The target is small ribosomal subunit protein bS20 from Candidatus Uhrbacteria, possibly a single domain of it.

Target sequence: MPNLKNAKKALKQSVARASRNKIVEANIDSMRRQFRKLLEAGKHEDASKLVRDLGKTLDKAVTKNVLKLNTAARIKSRTAIRLAKSMVK

Starting nanobody (VHH), numbered sequentially along the chain: QVQLVESGGGSVQAGGSLRLSCVASGDTGRPAIMGWFRQAPGKEREGVAALVVRTQEEYYADSVKGRFTVSLDNAKNTVYLQMNSLKPEDTALYYCAAFHLPFGATSSRQNYIYWGQGTQVTVSA

Modelled complex:
């Protein structure tokens, strides 16, 4: 029966982590949407500035184990490709 | 601080070829994208070619596909634009640009996009 108290504590901690992770993921999704809107508007310089903030957010998310390294790398790669495509329409 | 210097512009008859060079110097870190742009008098600047440095993927404006080729020599920090089958409508001031996408904790650049001063290409009929 010593597991019951530990199980309740572990569940509470797991729920708190999941909520925090969803907030971080939502912020990343919002930045990616902003990035695409800037590209659609032809504002490549502003889009490139946003990449710094997106990069910091992605790196922090990896450090906090919200994202895996490969997931963050995939987002970075797709961001560069999308910018390059938008340059030549 | 990065400096980009274009060269290789000039005058050529329609159907001719030119090769533009863009040499990067200074705090050159590896850019994510090297691009070529052009601006004709009275027109907005338009993208001509882009190279994603990590993947080597090349993208071209429809107006130049099959005629222009972008390439990179990492050892020389130089990007090239080979322009074949030139037309009078290709007449413009051509710029190279370096796009740094600073993904990481060490991103301290003041500027993420660097432009050259341009090199003139004039194509006569």

No experimental measurements are used; all structures and binding effects are computational predictions.

## Trial 1

With H100I+F103Y+Q110K, the binder is predicted to end up binding worse. In CDR3, F103 lies against target V51, K76 and T79; tyrosine keeps K76 but trades the others for L69 and A73, perhaps because its hydroxyl favors a different setting. Binder K110 gains a backbone hydrogen bond to target R52, while position 100 makes no lasting contact either way. Contacts with target M87 and E45 are lost elsewhere. The starting design remains the parent sequence.

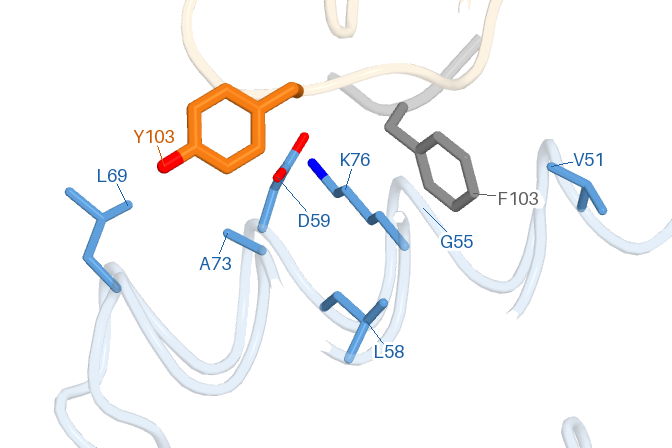
F103Y near target V51, L69, A73 and K76, with the old side chain in gray, the new one in orange and target residues in blue. Throughout, dashed lines are the polar contacts of just the one model drawn; the text follows the consensus of the predictions, so the two can differ.

## Trial 2

The F103Y+G104S+I113V variant's predicted affinity sinks below that of the parent sequence. Y103 makes a backbone hydrogen bond to target K76 but gives up the phenylalanine's packing, and the shorter V113 only grazes target E45 and S48. S104 preserves the backbone hydrogen bond to target D59. Reduced side-chain packing may explain the loss, and the variant is dropped.

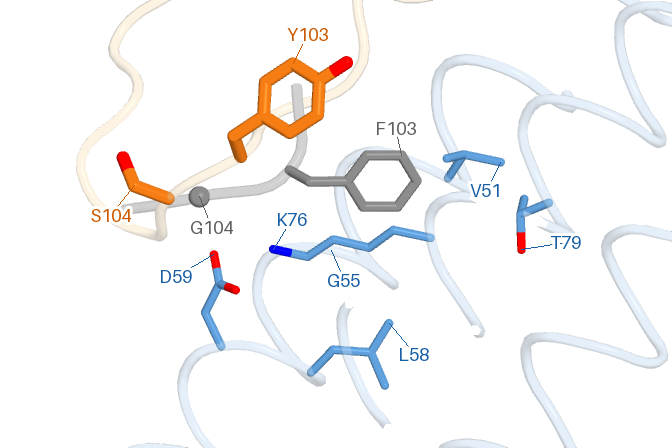
F103Y+G104S with target V51, D59, K76 and T79.

## Trial 3

If we introduce F99A+H100I+N111R, we see tighter predicted binding. A99 gives up the phenylalanine's contact with target M87 and only brushes L83, while I100 and R111 come lightly against target S48 and E45, respectively. Further along CDR3, Y112 gains a backbone hydrogen bond to target E45 and contact with S48, and I113 shifts from target S48 to H44.

The benefit may come from reseating the loop along this helix, helped by a positive arginine near the negative glutamate, though no substitution can be credited alone. All three enter the parent sequence.

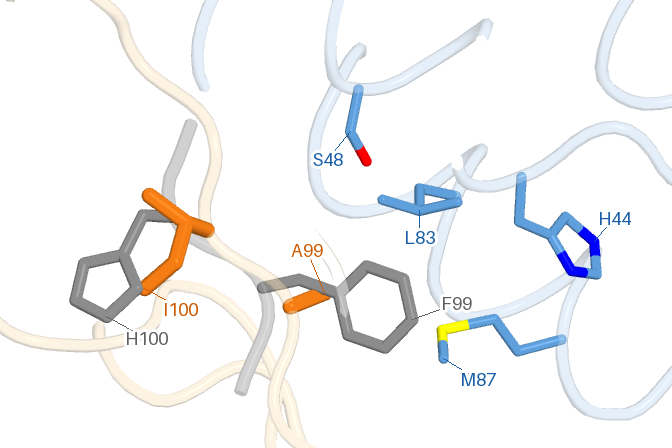
F99A+H100I with target H44, S48, L83 and M87.

## Trial 4

For A50F+P102V+S107W, the predicted consequence for complex formation is a large loss. No reliable pose emerges, so only the old contacts offer clues. In the parent sequence, A50 of CDR2 meets target A84, P102 rests against target V51 and R52, and S107 skims R52. Large rings may crowd the interface, and losing proline may loosen CDR3. None of these substitutions is kept.

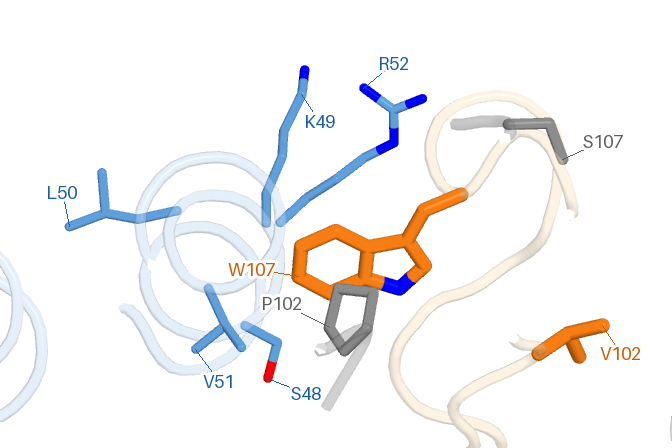
S107W+P102V laid onto the earlier design's pose, near target S48, K49, V51 and R52.

## Trial 5

As for E57S+P102K+I113V, the binder ends up binding worse in the model. Lysine at 102 loses the proline's packing against target V51 and R52, leaving a flexible, positive side chain marginally touching that arginine. V113 retains target H44 and the backbone hydrogen bond to E45 but packs less broadly, and S57 loses a faint contact with target I81. New contacts from binder A105 and Y112 apparently do not compensate, so the parent sequence stands.

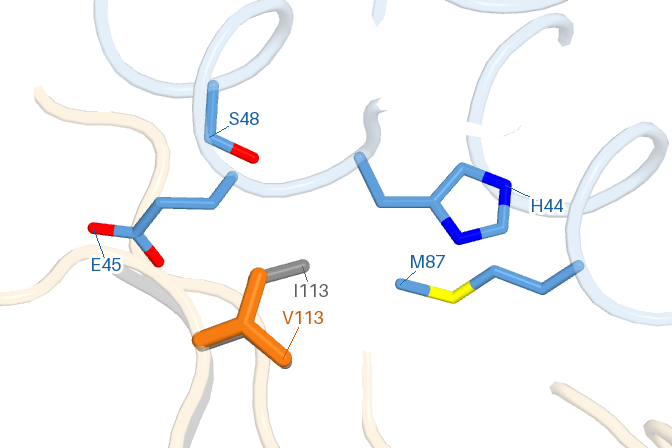
I113V with target H44, E45, S48 and M87.

## Trial 6

The affinity of E57D+P102K+F103Y is expected to fall below that of the parent sequence. K102 has no stable contact, and Y103 leaves the patch formed by target V51, G55, K76 and T79 for R52. Binder L101 also loses target A80, although Y112 and I113 pick up contacts and D57 grazes target I81 as before. The pattern suggests that the middle of CDR3 is dislodged, and the variant is set aside.

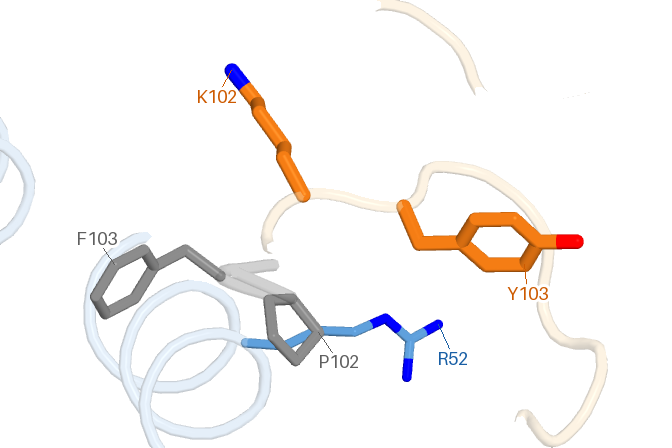
F103Y+P102K beside target R52, with the old binder laid onto the new pose.

## Trial 7

Introducing V52F+L101I+S107P gives much looser predicted binding, and the complex cannot be modelled with confidence. Binder V52 normally meets target I81, and L101 nestles among target S48, V51, A80 and L83. Phenylalanine may be too large for the first site, and isoleucine's branch near the backbone may fit the second poorly. Proline at 107 could also constrain the loop. The parent sequence is unchanged.

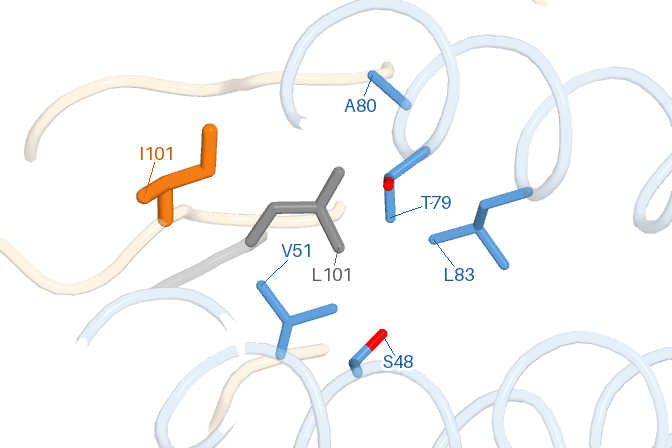
L101I laid onto the earlier design's pose, among target S48, V51, A80 and L83.

## Trial 8

The computed effect of I33Y+E57K+R111T on complex formation is a large loss, with no dependable pose. I33 in CDR1 sits on a nonpolar patch of target L83, A84 and M87, where a bulkier, hydroxyl-bearing ring may not fit. The other substitutions reverse a charge near target I81 and remove the positive charge near target E45. Their separate effects are unknown, and all are discarded.

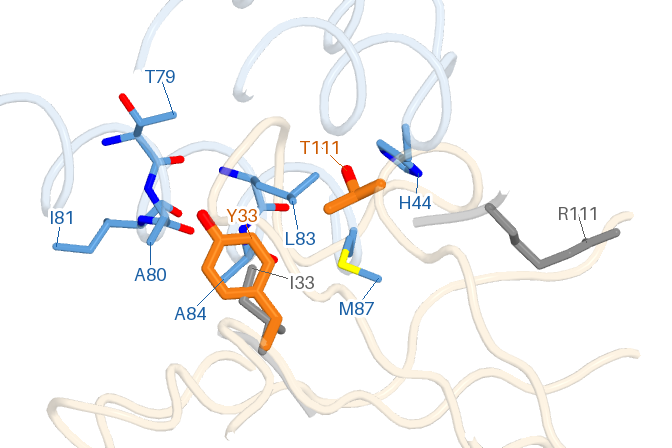
I33Y+R111T laid onto the earlier design's pose, with target H44, L83, A84 and M87.

## Trial 9

With A32G+L101W+A105E, the binder is predicted to end up binding better. L101 lies among target S48, V51, A80 and L83; tryptophan keeps V51, reaches R52 and hydrogen-bonds to S48, including its backbone. A broad ring with an NH donor plausibly suits this partly polar surface. Neither G32 nor E105 holds a steady contact, but indirect contributions cannot be excluded.

The surroundings shift too. Binder R54 settles against target K76 and S77, despite sharing the lysine's charge, while binder A50 and Y59 ease away from target A84, and P102 from target V51. All three substitutions join the parent sequence.

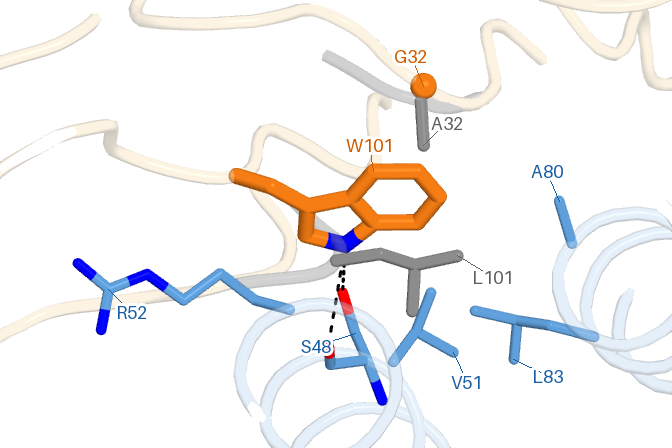
L101W+A32G with target S48, V51, R52, A80 and L83, the old binder laid onto the new pose.

## Trial 10

The R54K+Y59L+R111L variant's predicted affinity sinks far below that of the parent sequence, and its placement is uncertain. In the parent sequence, R54 hydrogen-bonds to target S77, Y59 covers target I81 and K85, and R111 now forms a salt bridge with target E45. Leucine cannot make that bridge or offer tyrosine's flat face, and lysine may not reproduce arginine's bonding geometry. Any of these could matter; none is retained.

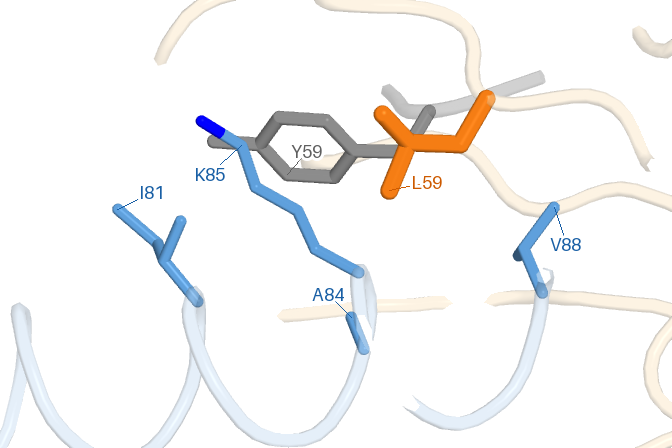
Y59L with target I81, A84, K85 and V88.

## Trial 11

If we introduce A50F+P102D+F103E, the prediction is much looser binding. F50 makes fuller contact with target V88 than alanine does, but D102 loses the proline's packing and backbone hydrogen bond with target R52. E103 loses what is by now only a light touch on R52, and binder G104 loses its backbone hydrogen bond to that residue. Neither acid engages the arginine, suggesting that loop shape matters more here than opposite charge. The parent sequence stays.

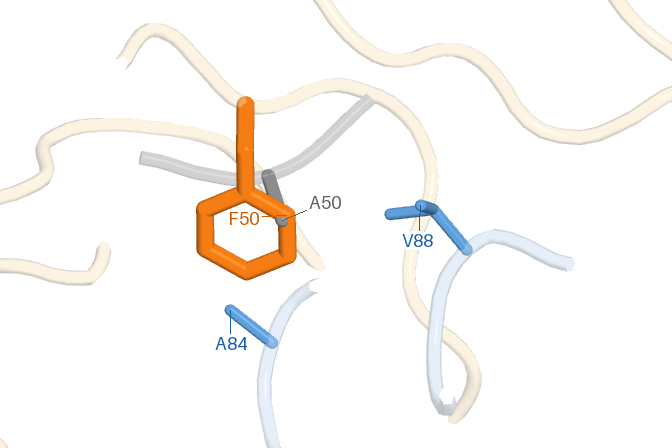
A50F with target A84 and V88.

## Trial 12

For V52H+Y59E+P102Y, the expected consequence is a large loss in complex formation, without a credible pose. Binder V52 and Y59 together cover target A80, I81 and K85. Histidine and glutamate bring polar groups to this largely nonpolar stretch, a cost that attraction to K85 may not repay. Tyrosine also displaces the proline that holds target R52. The variant is not carried forward.

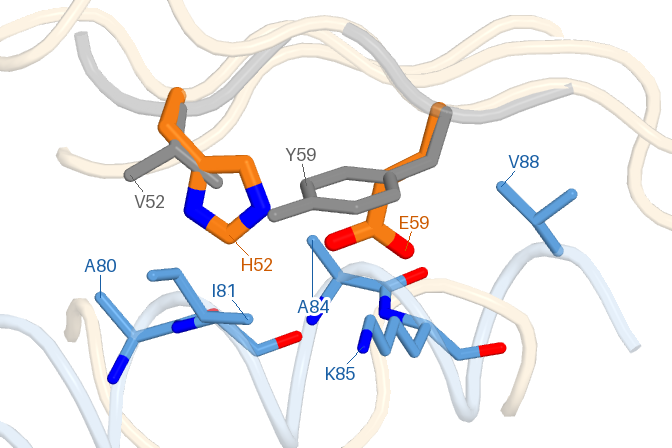
Y59E+V52H laid onto the earlier design's pose, with target A80, I81, A84 and K85.

## Trial 13

As for W101Y+R111K+Y112K, the binder is predicted to bind far worse, and no trustworthy complex results. Y112 normally lies along target S48, K49 and R52, with backbone hydrogen bonds to E45 and S48. Lysine would replace its ring with a positive charge beside positive target residues. Tyrosine at 101 may miss tryptophan's bonding to target S48, although K111 could in principle still pair with target E45. The parent sequence is retained.

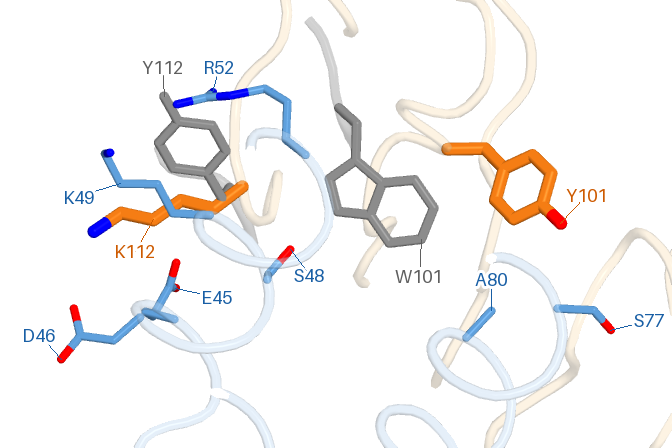
Y112K+W101Y with target E45, S48, K49 and R52.

## Trial 14

The modelled affinity of I33F+P102N+G104F drops far below that of the parent sequence, with no well-defined pose. P102 and G104 both make backbone hydrogen bonds to target R52, and replacing rigid proline and tiny glycine may disrupt the shape that allows this. Phenylalanine at 33, like the earlier tyrosine, may crowd target L83 and A84. The substitutions are dropped.

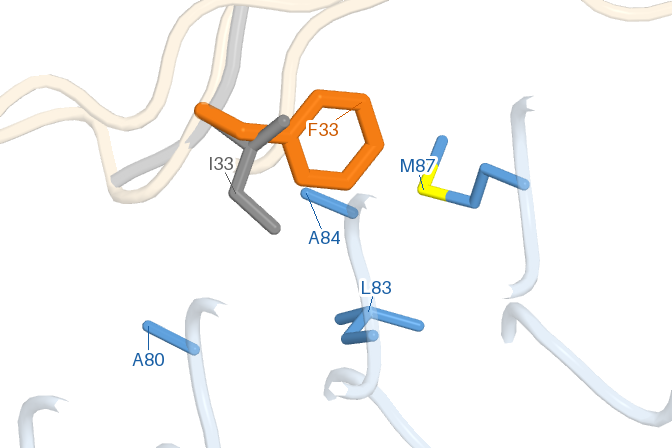
I33F laid onto the earlier design's pose, with target A80, L83, A84 and M87.

## Trial 15

Introducing P102Y+Y112T+I113Q is expected to loosen binding greatly. Y102 has no persistent contact, and binder G104 loses its bond to target R52. T112 still touches target S48, K49 and R52, and Q113 still touches target E45 and S48, but both lose their backbone hydrogen bonds. Polar Q113 also gives up target H44 and M87.

Binder R54 loses its packing as well, and gains at binder A50, W101 and S107 seem insufficient. Staying near the target is apparently not enough without the backbone bonds. The parent sequence holds.

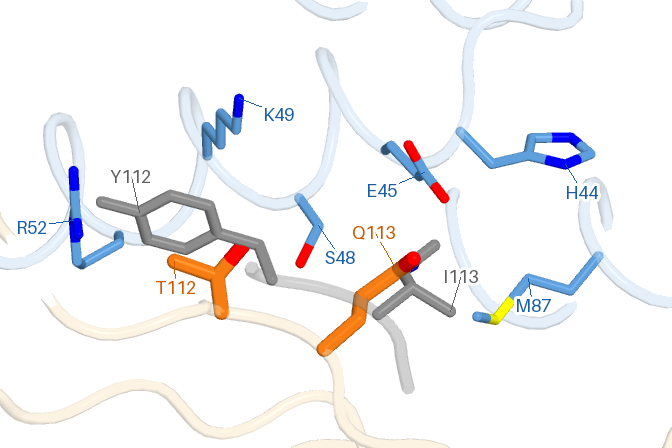
Y112T+I113Q with target H44, E45, S48, K49, R52 and M87.

## Trial 16

The predicted effect of V52A+R54Y+Y112N on complex formation is a large loss, and the pose is unresolved. Alanine would cover less of target A80 and I81, and asparagine less of target S48, K49 and R52. Y54 would remove the like charge beside target K76 but may sacrifice arginine's hydrogen bond to S77. These remain possible explanations only, and the variant is not kept.

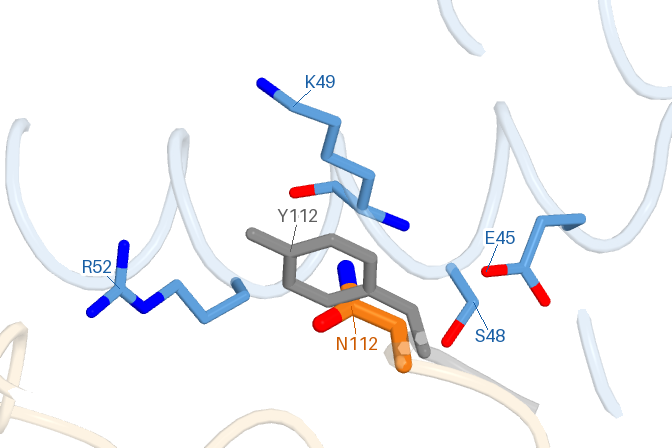
Y112N laid onto the earlier design's pose, with target E45, S48, K49 and R52.

## Trial 17

With I33W+V52T+W101G, the binder ends up far worse in predicted binding, again without a reliable pose. Glycine removes the ring that bonds to target S48 and leans on V51 and R52. Tryptophan at 33 may overfill the space by target L83 and A84, while threonine at 52 puts a hydroxyl against nonpolar target A80 and I81. The parent sequence is unchanged.

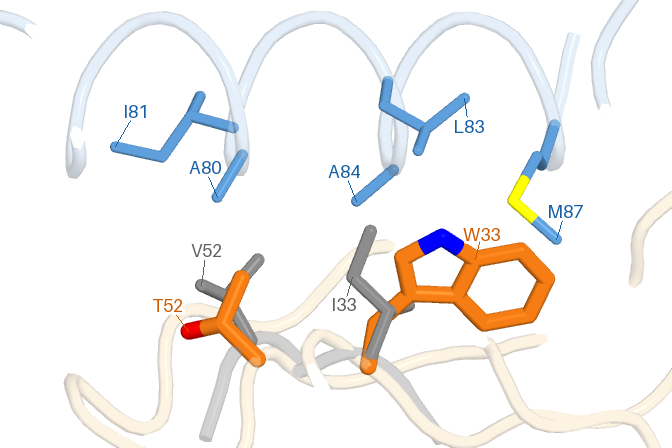
I33W+V52T laid onto the earlier design's pose, with target A80, I81, L83 and A84.

## Final design

The best design comes from trial 9 and carries A32G+F99A+H100I+L101W+A105E+N111R. It is predicted to bind far better than the starting nanobody, and its interface is modelled with confidence.

Final sequence: QVQLVESGGGSVQAGGSLRLSCVASGDTGRPGIMGWFRQAPGKEREGVAALVVRTQEEYYADSVKGRFTVSLDNAKNTVYLQMNSLKPEDTALYYCAAAIWPFGETSSRQRYIYWGQGTQVTVSA

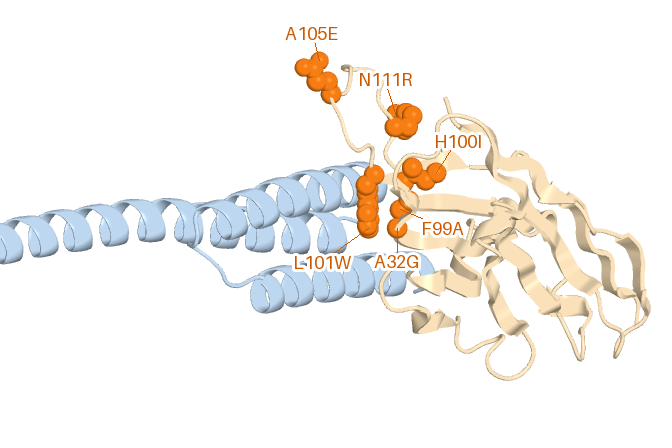
The whole final complex, with the target in pale blue, the binder in pale orange and side chains that differ from the start as orange spheres.

## What the target wants

The predictions favor a binder that spans two helices, though every trial combines substitutions, so preferences at single positions are inferences.

Along target H44 to R52, they favor a CDR3 that pairs packing with hydrogen bonds. The preferred side chains are tryptophan at 101 for target S48, V51 and R52, arginine at 111 for target E45, tyrosine at 112 along target S48, K49 and R52, and isoleucine at 113 bridging target H44 and M87. P102 and G104 present the backbone to target R52, as Y112 and I113 do to target E45.

Along target K76 to M87, they favor mostly nonpolar coverage: medium-sized aliphatic residues at binder 33 and 52 against target A80, I81, L83 and A84, tyrosine at 59 over target I81 and K85, and framework F37 against target M87. Binder R54 supplies a hydrogen bond to target S77.

The predictions argue against replacing binder P102, F103 or Y112, putting aromatic rings at 33, 50 or 52, and shortening or adding polarity at 113. Every variant with such a change fares worse, including the one with acids at 102 and 103, so the modelled fit of the loop appears to count for more than simply matching the target's positive charge.